The starting design is a 69-residue minibinder that lays its first strand alongside a strand of its target, an ATP-binding protein from Prevotellaceae.

Target sequence: MNTEQQKIEYKSLQKIRTGEKGFKELSTTCVALANAQGGQIMIGVEDKTKKPAPNQVISQEEANCAVTRLRGLCFNVGLAVGDVCADETGSQYFAITVFPSLHSYATTSDGKMYIRVADK

Starting binder sequence: ERILEFDVPPEAAEEVHRFFLERLREFERRYPGSDDDEAFERFLREMQDEFRRHFAEHGPVDFRFFFRA

Backbone model:
Amino acid sequence: MNTEQQKIEYKSLQKIRTGEKGFKELSTTCVALANAQGGQIMIGVEDKTKKPAPNQVISQEEANCAVTRLRGLCFNVGLAVGDVCADETGSQYFAITVFPSLHSYATTSDGKMYIRVADK
Amino acid sequence: ERILEFDVPPEAAEEVHRFFLERLREFERRYPGSDDDEAFERFLREMQDEFRRHFAEHGPVDFRFFFRA
């Protein structure tokens, strides 16, 4: 595993629980990472605290279904669902691994291309 | 997160991808870890001009930069 250059994005659990709008936003993040250097999306981890919300519960089935849905919203993007994890308080989260797209560009299913720019 | 969104025809998309990655890589080399928003904004303006000239033969093309949490 090459962890030296991975980019990590943090998204609230609501992104997979608010229907089409949340998944559309996640798909642009997936495409943007794939067109850059790949990375991970931590679902259920708050960006400000870097911790899951208290008492957060996620089934592996929900995580699997979310990634399956994202695969249908992206072209030429490799995605892997991670196992649901719990922090020291039992609050749950999971990672989506976004592989870089080699030798070709990725798009959302509506044909749009996005590229992630490094943050400060 | 900071994202570039592209409005380009499919036949140009592969070249556009390479064009931007090469130049973003050079910018990050010159300004590593910098919070210099002015340098980045200048970079984007220069990229917009260069992009339009380089891809003019493909018709109307553009890119937009935006932040998203």

Backbone hydrogen bonds join binder R2, L4 and F6 to target V117, I115 and M113, respectively. On one face of the paired strands, binder L4 and F6 and residues from two helices cover those three nonpolar target side chains, and the first helix also reaches target N35 and Y105. On the other face, binder I3, E5 and F66 gather around target Y114. Charged residues line the edges.

All structures and effects described here are computed predictions, and real binding may differ. Each design makes one replacement in the best binder so far, called the reference, which at first is the starting design.

With E1S, predicted affinity improves. The glutamate at the start of the binder's first strand forms a salt bridge with target K11 and a hydrogen bond with T29, but it also lies against the like-charged E9. Serine gives up those partners and hydrogen bonds to E9 instead. Nearby, binder R2 gains a backbone-to-backbone hydrogen bond with target A118, and binder I3 reaches target R116. Relief of charge repulsion plausibly lets the strand end settle. This design becomes the reference.

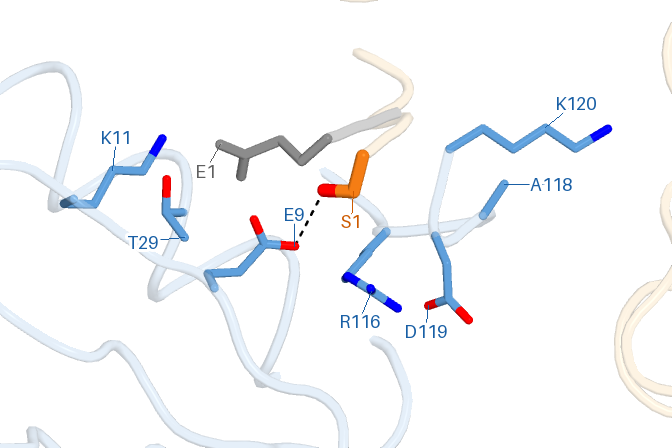
Binder replacement E1S, with the old side chain gray, the new one orange, and target residues including E9, K11, T29 and R116 blue. Dashes in these pictures mark polar contacts in a single prediction; the discussion ignores those that don't recur across predictions.

The I3V design, set against the reference, comes out far behind in computed affinity. Valine keeps this strand position in contact with target A32 and Y114 but, one carbon smaller, no longer reaches R116. Binder H17 and F20 also lose contact with target I115, and F20 with V117. The isoleucine may therefore help seat the helix as well as the strand, and it stays.

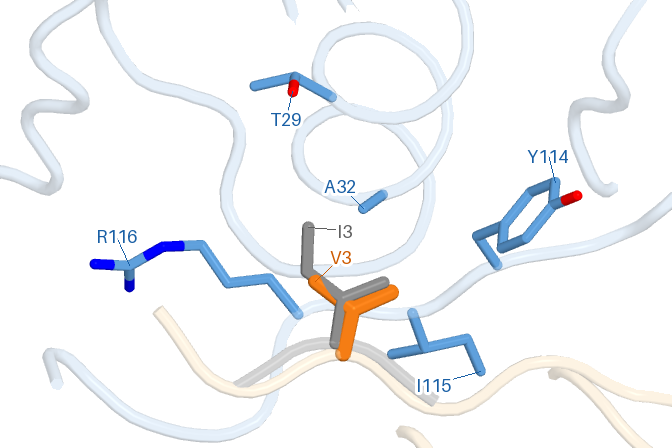
Binder replacement I3V beside target A32, Y114 and R116.

Once H17K is made, the binder is expected to grip the target more tightly than the reference does. Histidine, on the first helix, hydrogen bonds to the backbone of target N35 and touches Y105, M113 and I115. Lysine gives up I115 but keeps the other packing, and hydrogen bonds to N35 and to the backbone of S101 and S104. A long, flexible chain with a positive tip seems well suited to the carbonyl oxygens of this target loop. The reference is now E1S+H17K.

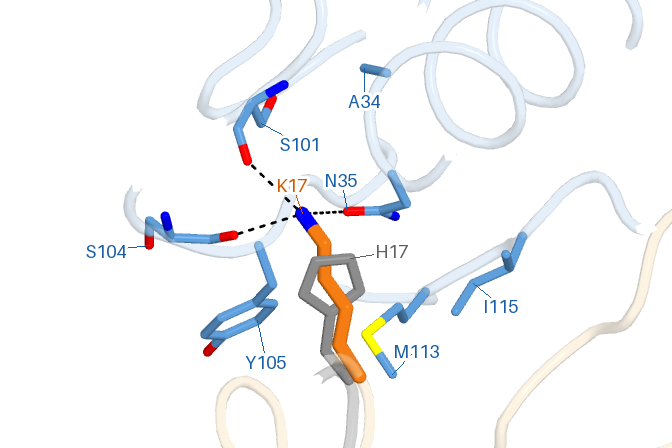
Binder replacement H17K among target N35, S101, S104, Y105 and M113.

When R68I is modeled, the stability of the complex is essentially unaffected. In the reference, this arginine near the binder's C-terminus rests against target E25, and isoleucine does the same, while binder E5 gains a hydrogen bond to target Y114. The positive charge apparently contributes little despite its acidic neighbor. The reference keeps R68.

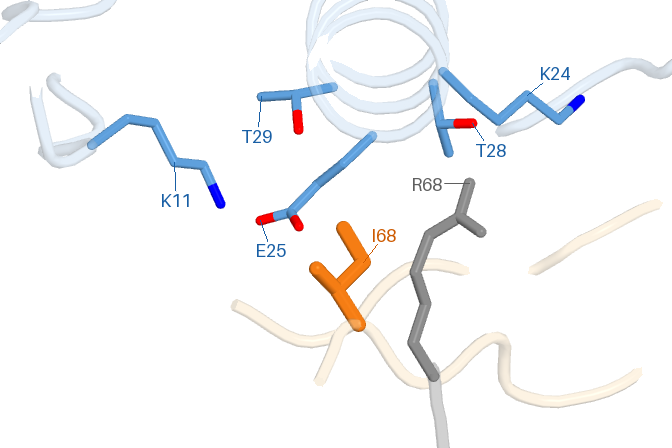
Binder replacement R68I near target E25, T28 and T29.

For D37E, predicted affinity is about the same. Aspartate on the binder's second helix forms a salt bridge with target K120, and glutamate preserves it. The flexible lysine can presumably accommodate a carboxylate on either length of side chain. The replacement is not adopted.

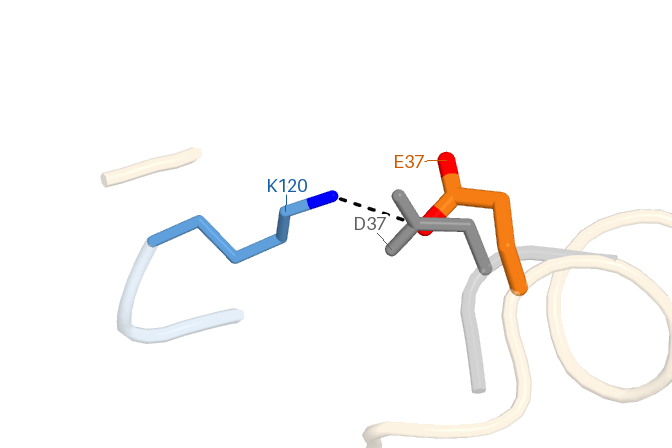
Binder replacement D37E with target K120.

The computed affinity of the F66I design comes out even with the reference. Phenylalanine in the binder's terminal loop touches target T28 and Y114, whereas isoleucine touches only Y114. Binder E5 meanwhile trades its salt bridge with target K112 for a hydrogen bond to Y114. An aromatic ring appears optional at position 66, though F66 is retained.

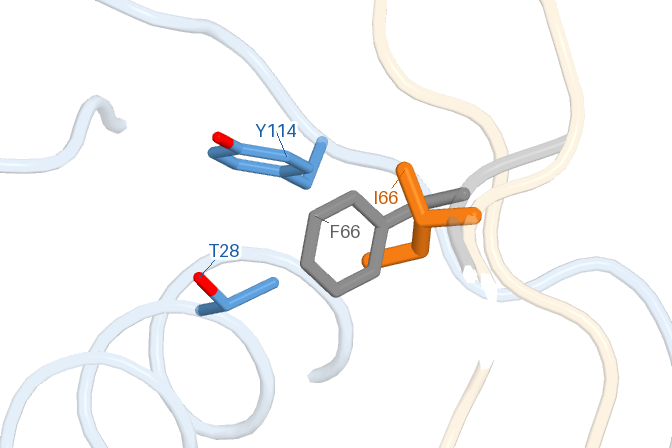
Binder replacement F66I beside target T28 and Y114.

With F40Y in place, the binder is predicted to hold the target more loosely. Phenylalanine on the second helix lies against target V117, while tyrosine contacts A118 instead. The added hydroxyl may be hard to accommodate in this nonpolar cluster, displacing the ring from the valine. Binder R68 also comes close to the like-charged target K11. F40 stays.

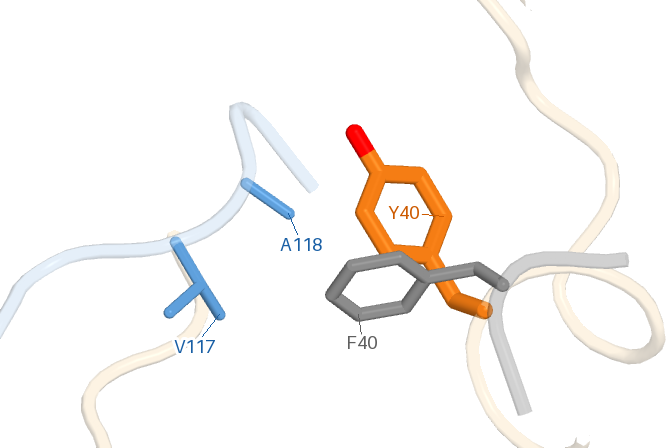
Binder replacement F40Y with target V117 and A118.

Modeling R68K leaves the complex about as stable as before. Lysine only grazes target E25, where arginine rests against it, and binder R2 loses its contact with target K120. Taken with R68I, this suggests that the side chain at position 68 carries little of the interface. The reference is unchanged.

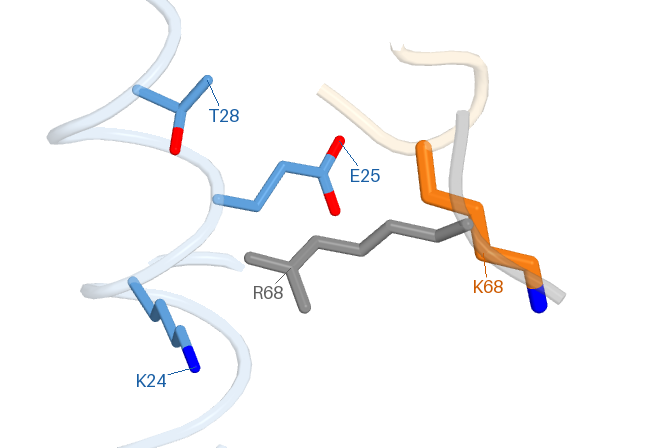
Binder replacement R68K near target K24, E25 and T28.

With L4D, predicted affinity is severely compromised. Leucine sits in the middle of the binder's pairing strand, its backbone bonded to target I115 and its side chain against V117. The aspartate design cannot be placed reliably on the target, so its contacts are unknown. A likely cause is the cost of burying a charge against nonpolar surface, compounded by aspartate's low preference for strands. L4 is kept.

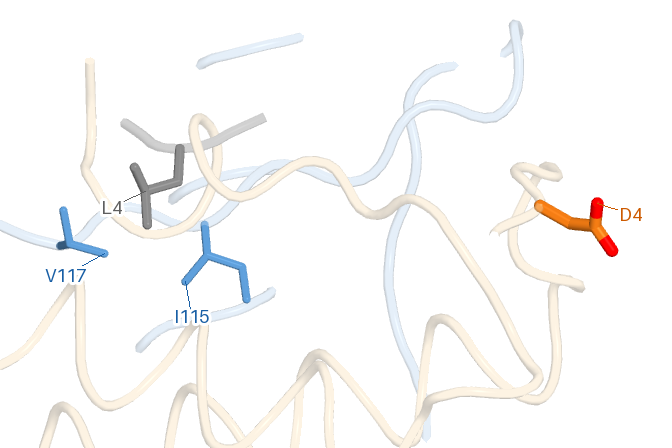
Binder replacement L4D, laid onto the pose of the reference, with target I115 and V117.

The E5W design falls behind the reference in computed affinity. Glutamate on the binder's first strand lies against target Y114 and forms a salt bridge with K112. Tryptophan touches both residues but cannot pair with the lysine's charge. Its larger surface apparently does not make up for that loss, and the design is set aside.

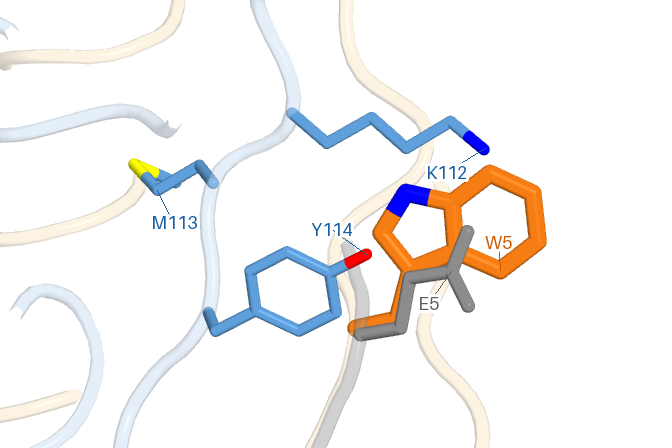
Binder replacement E5W beside target K112, M113 and Y114.

Once F6Q is made, the binder is expected to hold the target far more weakly. Phenylalanine pairs its backbone with target M113 and sets its ring against M113 and I115. With glutamine, no dependable arrangement of the complex emerges. Glutamine could in principle make the same backbone bond, so the loss probably comes from putting a polar amide where a nonpolar ring sits. F6 remains.

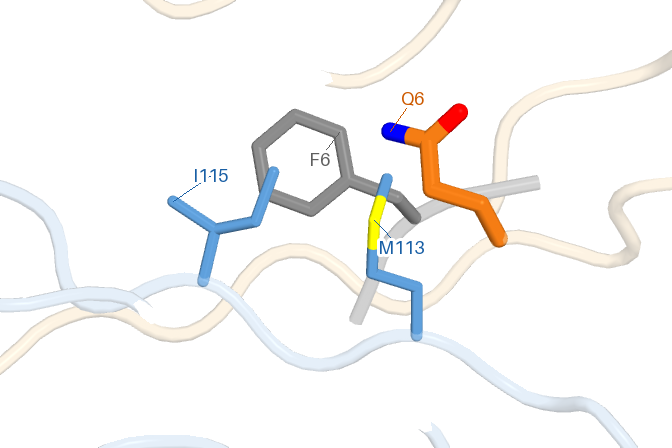
Binder replacement F6Q with target M113 and I115.

When A13L is modeled, the complex is destabilized. Alanine on the binder's first helix touches target Y105, and leucine keeps that contact while adding M113. The contacts alone do not explain the decline, although the larger side chain may crowd a place where the helix approaches the target closely. Alanine is retained.

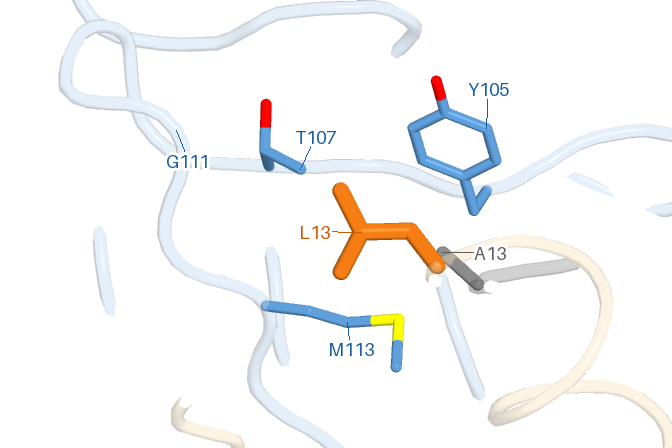
Binder replacement A13L among target Y105, T107, G111 and M113.

For F6Y, predicted affinity drops sharply. Tyrosine preserves the backbone bond to target M113 and the packing against M113 and I115, and also touches Y114. The surroundings shift: binder V8 and A13 gain contact with target M113, while binder I3 loses target R116 and binder E14 loses target Y105. One reading is that the hydroxyl is costly to bury and disturbs a close fit, which added contacts cannot repay. The reference keeps phenylalanine.

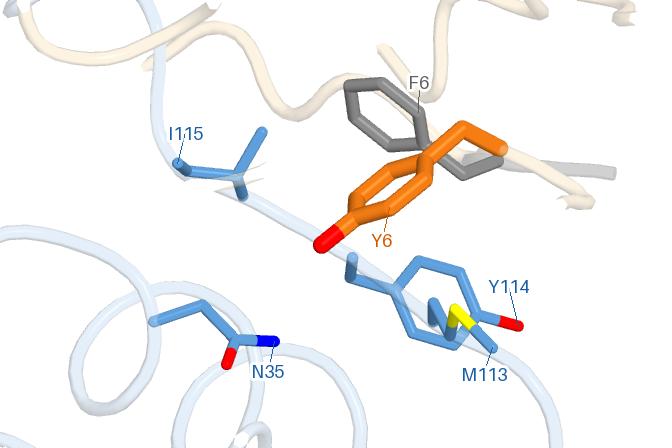
Binder replacement F6Y among target N35, M113, Y114 and I115.

Set against the reference, the L4V design comes out behind in modeled affinity. The backbone bond to target I115 survives, but the shorter side chain no longer reaches V117, and binder R2, I3 and F66 also lose some packing. Valine is nonpolar and favors strands, so the missing property is probably leucine's reach. The replacement is dropped.

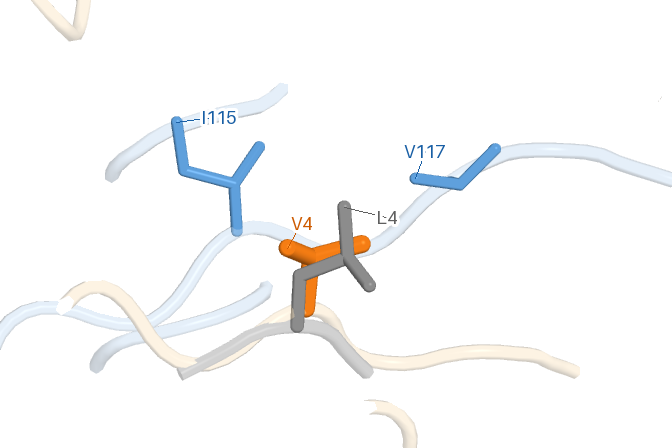
Binder replacement L4V with target I115 and V117.

After S1A, the binder is predicted to grip about as tightly as the reference. Alanine loses serine's hydrogen bond to target E9 and touches R116 instead. That bond thus seems dispensable, which supports the idea that E1S helps mainly by removing the glutamate. Serine stays in the reference.

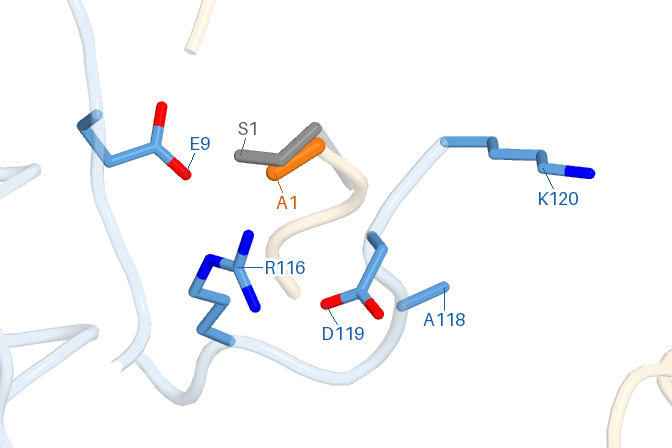
Binder replacement S1A near target E9, R116 and D119.

Modeling F6L greatly destabilizes the complex. Leucine keeps the backbone bond and still touches target M113 and I115, but binder K17 loses its hydrogen bond to target N35. New contacts from binder L21 and F40 to target A36 and A118, respectively, do not rescue it. Together with the glutamine and tyrosine designs, this suggests that the site needs both the flat shape and the nonpolar character of phenylalanine, which is kept.

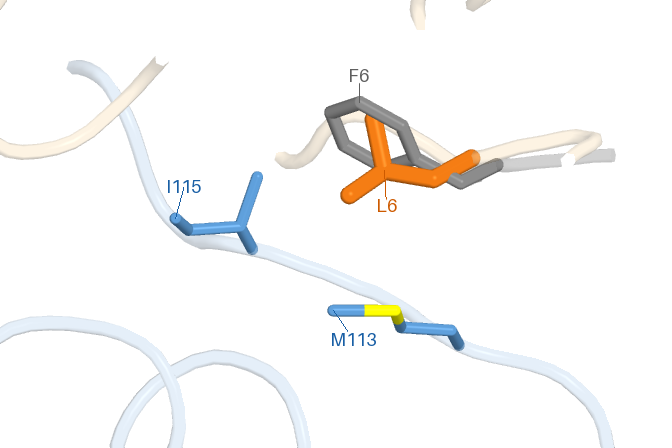
Binder replacement F6L beside target M113 and I115.

With E5A, predicted affinity is compromised. Alanine still touches target Y114, but the salt bridge to K112 is gone. A small and a large uncharged side chain both fall short here, pointing to the carboxylate as the useful feature. The F66I design loses the same bridge without penalty, perhaps because its glutamate finds a hydrogen bond instead. E5 is retained.

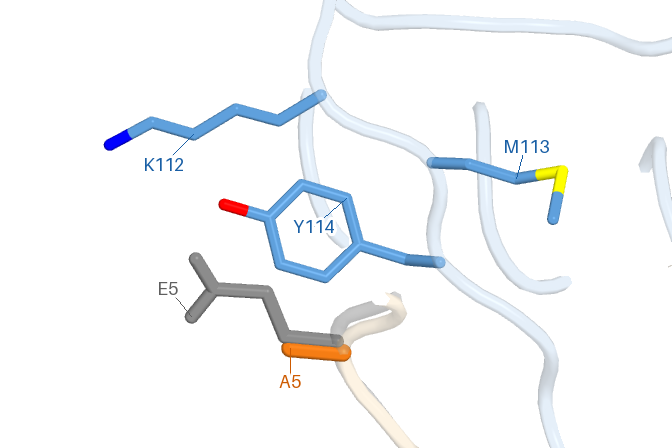
Binder replacement E5A with target K112, M113 and Y114.

The K17R design comes out level with the reference in computed affinity. Arginine keeps hydrogen bonds to target N35 and the S101 backbone and loses the one to S104, while adding a bond to the N35 backbone and contact with I115. Binder E14 also gains a hydrogen bond to the backbone of target Y105. Either long, positive donor appears to serve, and lysine is carried forward.

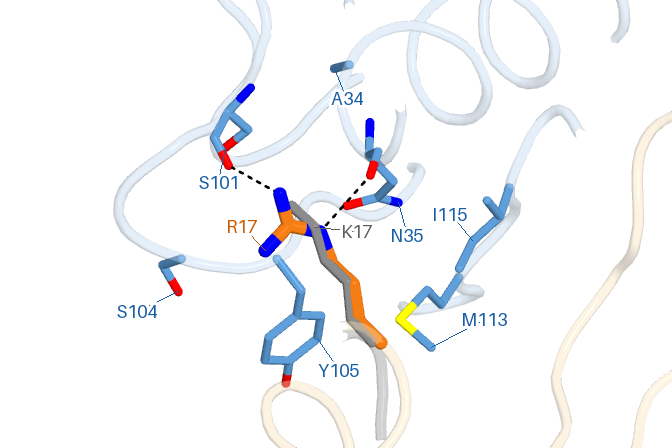
Binder replacement K17R among target N35, S101, S104, Y105 and I115.

Once R2V is made, the expected grip on the target is much the same. Valine preserves the backbone bonds to target V117 and A118 and the contacts with A118 and K120. It adds packing against V117 and removes a positive charge near K120, with no clear net benefit. This strand position seems to contribute chiefly through its backbone, and R2 stays.

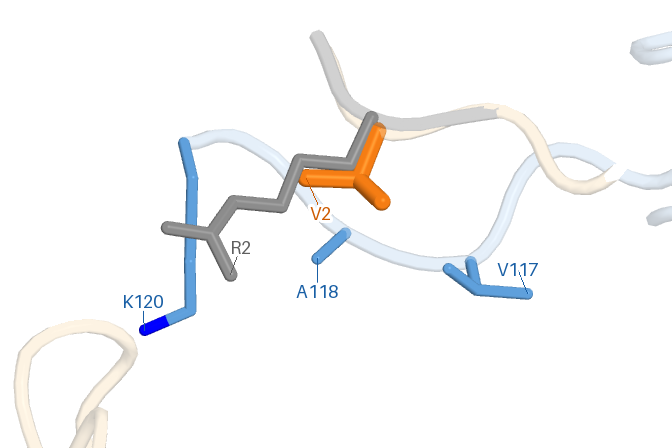
Binder replacement R2V beside target V117, A118 and K120.

The best design overall is E1S+H17K. Its interface is modeled with confidence, and it is predicted to bind far better than the starting design.

Final binder sequence: SRILEFDVPPEAAEEVKRFFLERLREFERRYPGSDDDEAFERFLREMQDEFRRHFAEHGPVDFRFFFRA

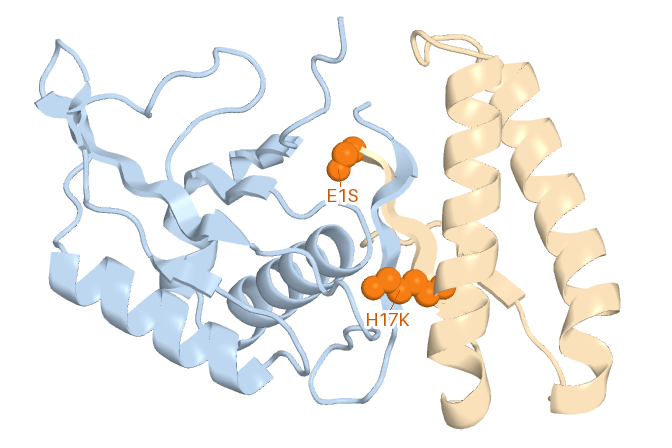
The whole final complex, with the target pale blue, the binder pale orange, and the replaced side chains S1 and K17 as orange spheres.

For this target, the predictions favor a binder strand that pairs with the backbone from M113 to A118 and carries closely fitted nonpolar side chains. Binder position 6 calls for phenylalanine against target M113 and I115, position 4 for leucine reaching target V117, and position 3 for isoleucine among target A32, Y114 and R116. On the helices, phenylalanine is preferred to tyrosine at binder position 40, beside target V117, and alanine to leucine at position 13, beside target Y105.

Around this core, the predictions favor lysine or arginine at binder position 17, donating hydrogen bonds to target N35 and the loop containing S101. They also favor glutamate at position 5, facing target K112, and a small, neutral residue at position 1, next to target E9. Binder positions 2, 66 and 68 tolerate the alternatives tried, and position 37 accepts either acidic residue opposite target K120.

The changes to avoid, on these predictions, are shortening the binder's core side chains, adding charge or polar groups to them (even a single hydroxyl), enlarging position 13, removing the acid at position 5, and placing an acid beside target E9.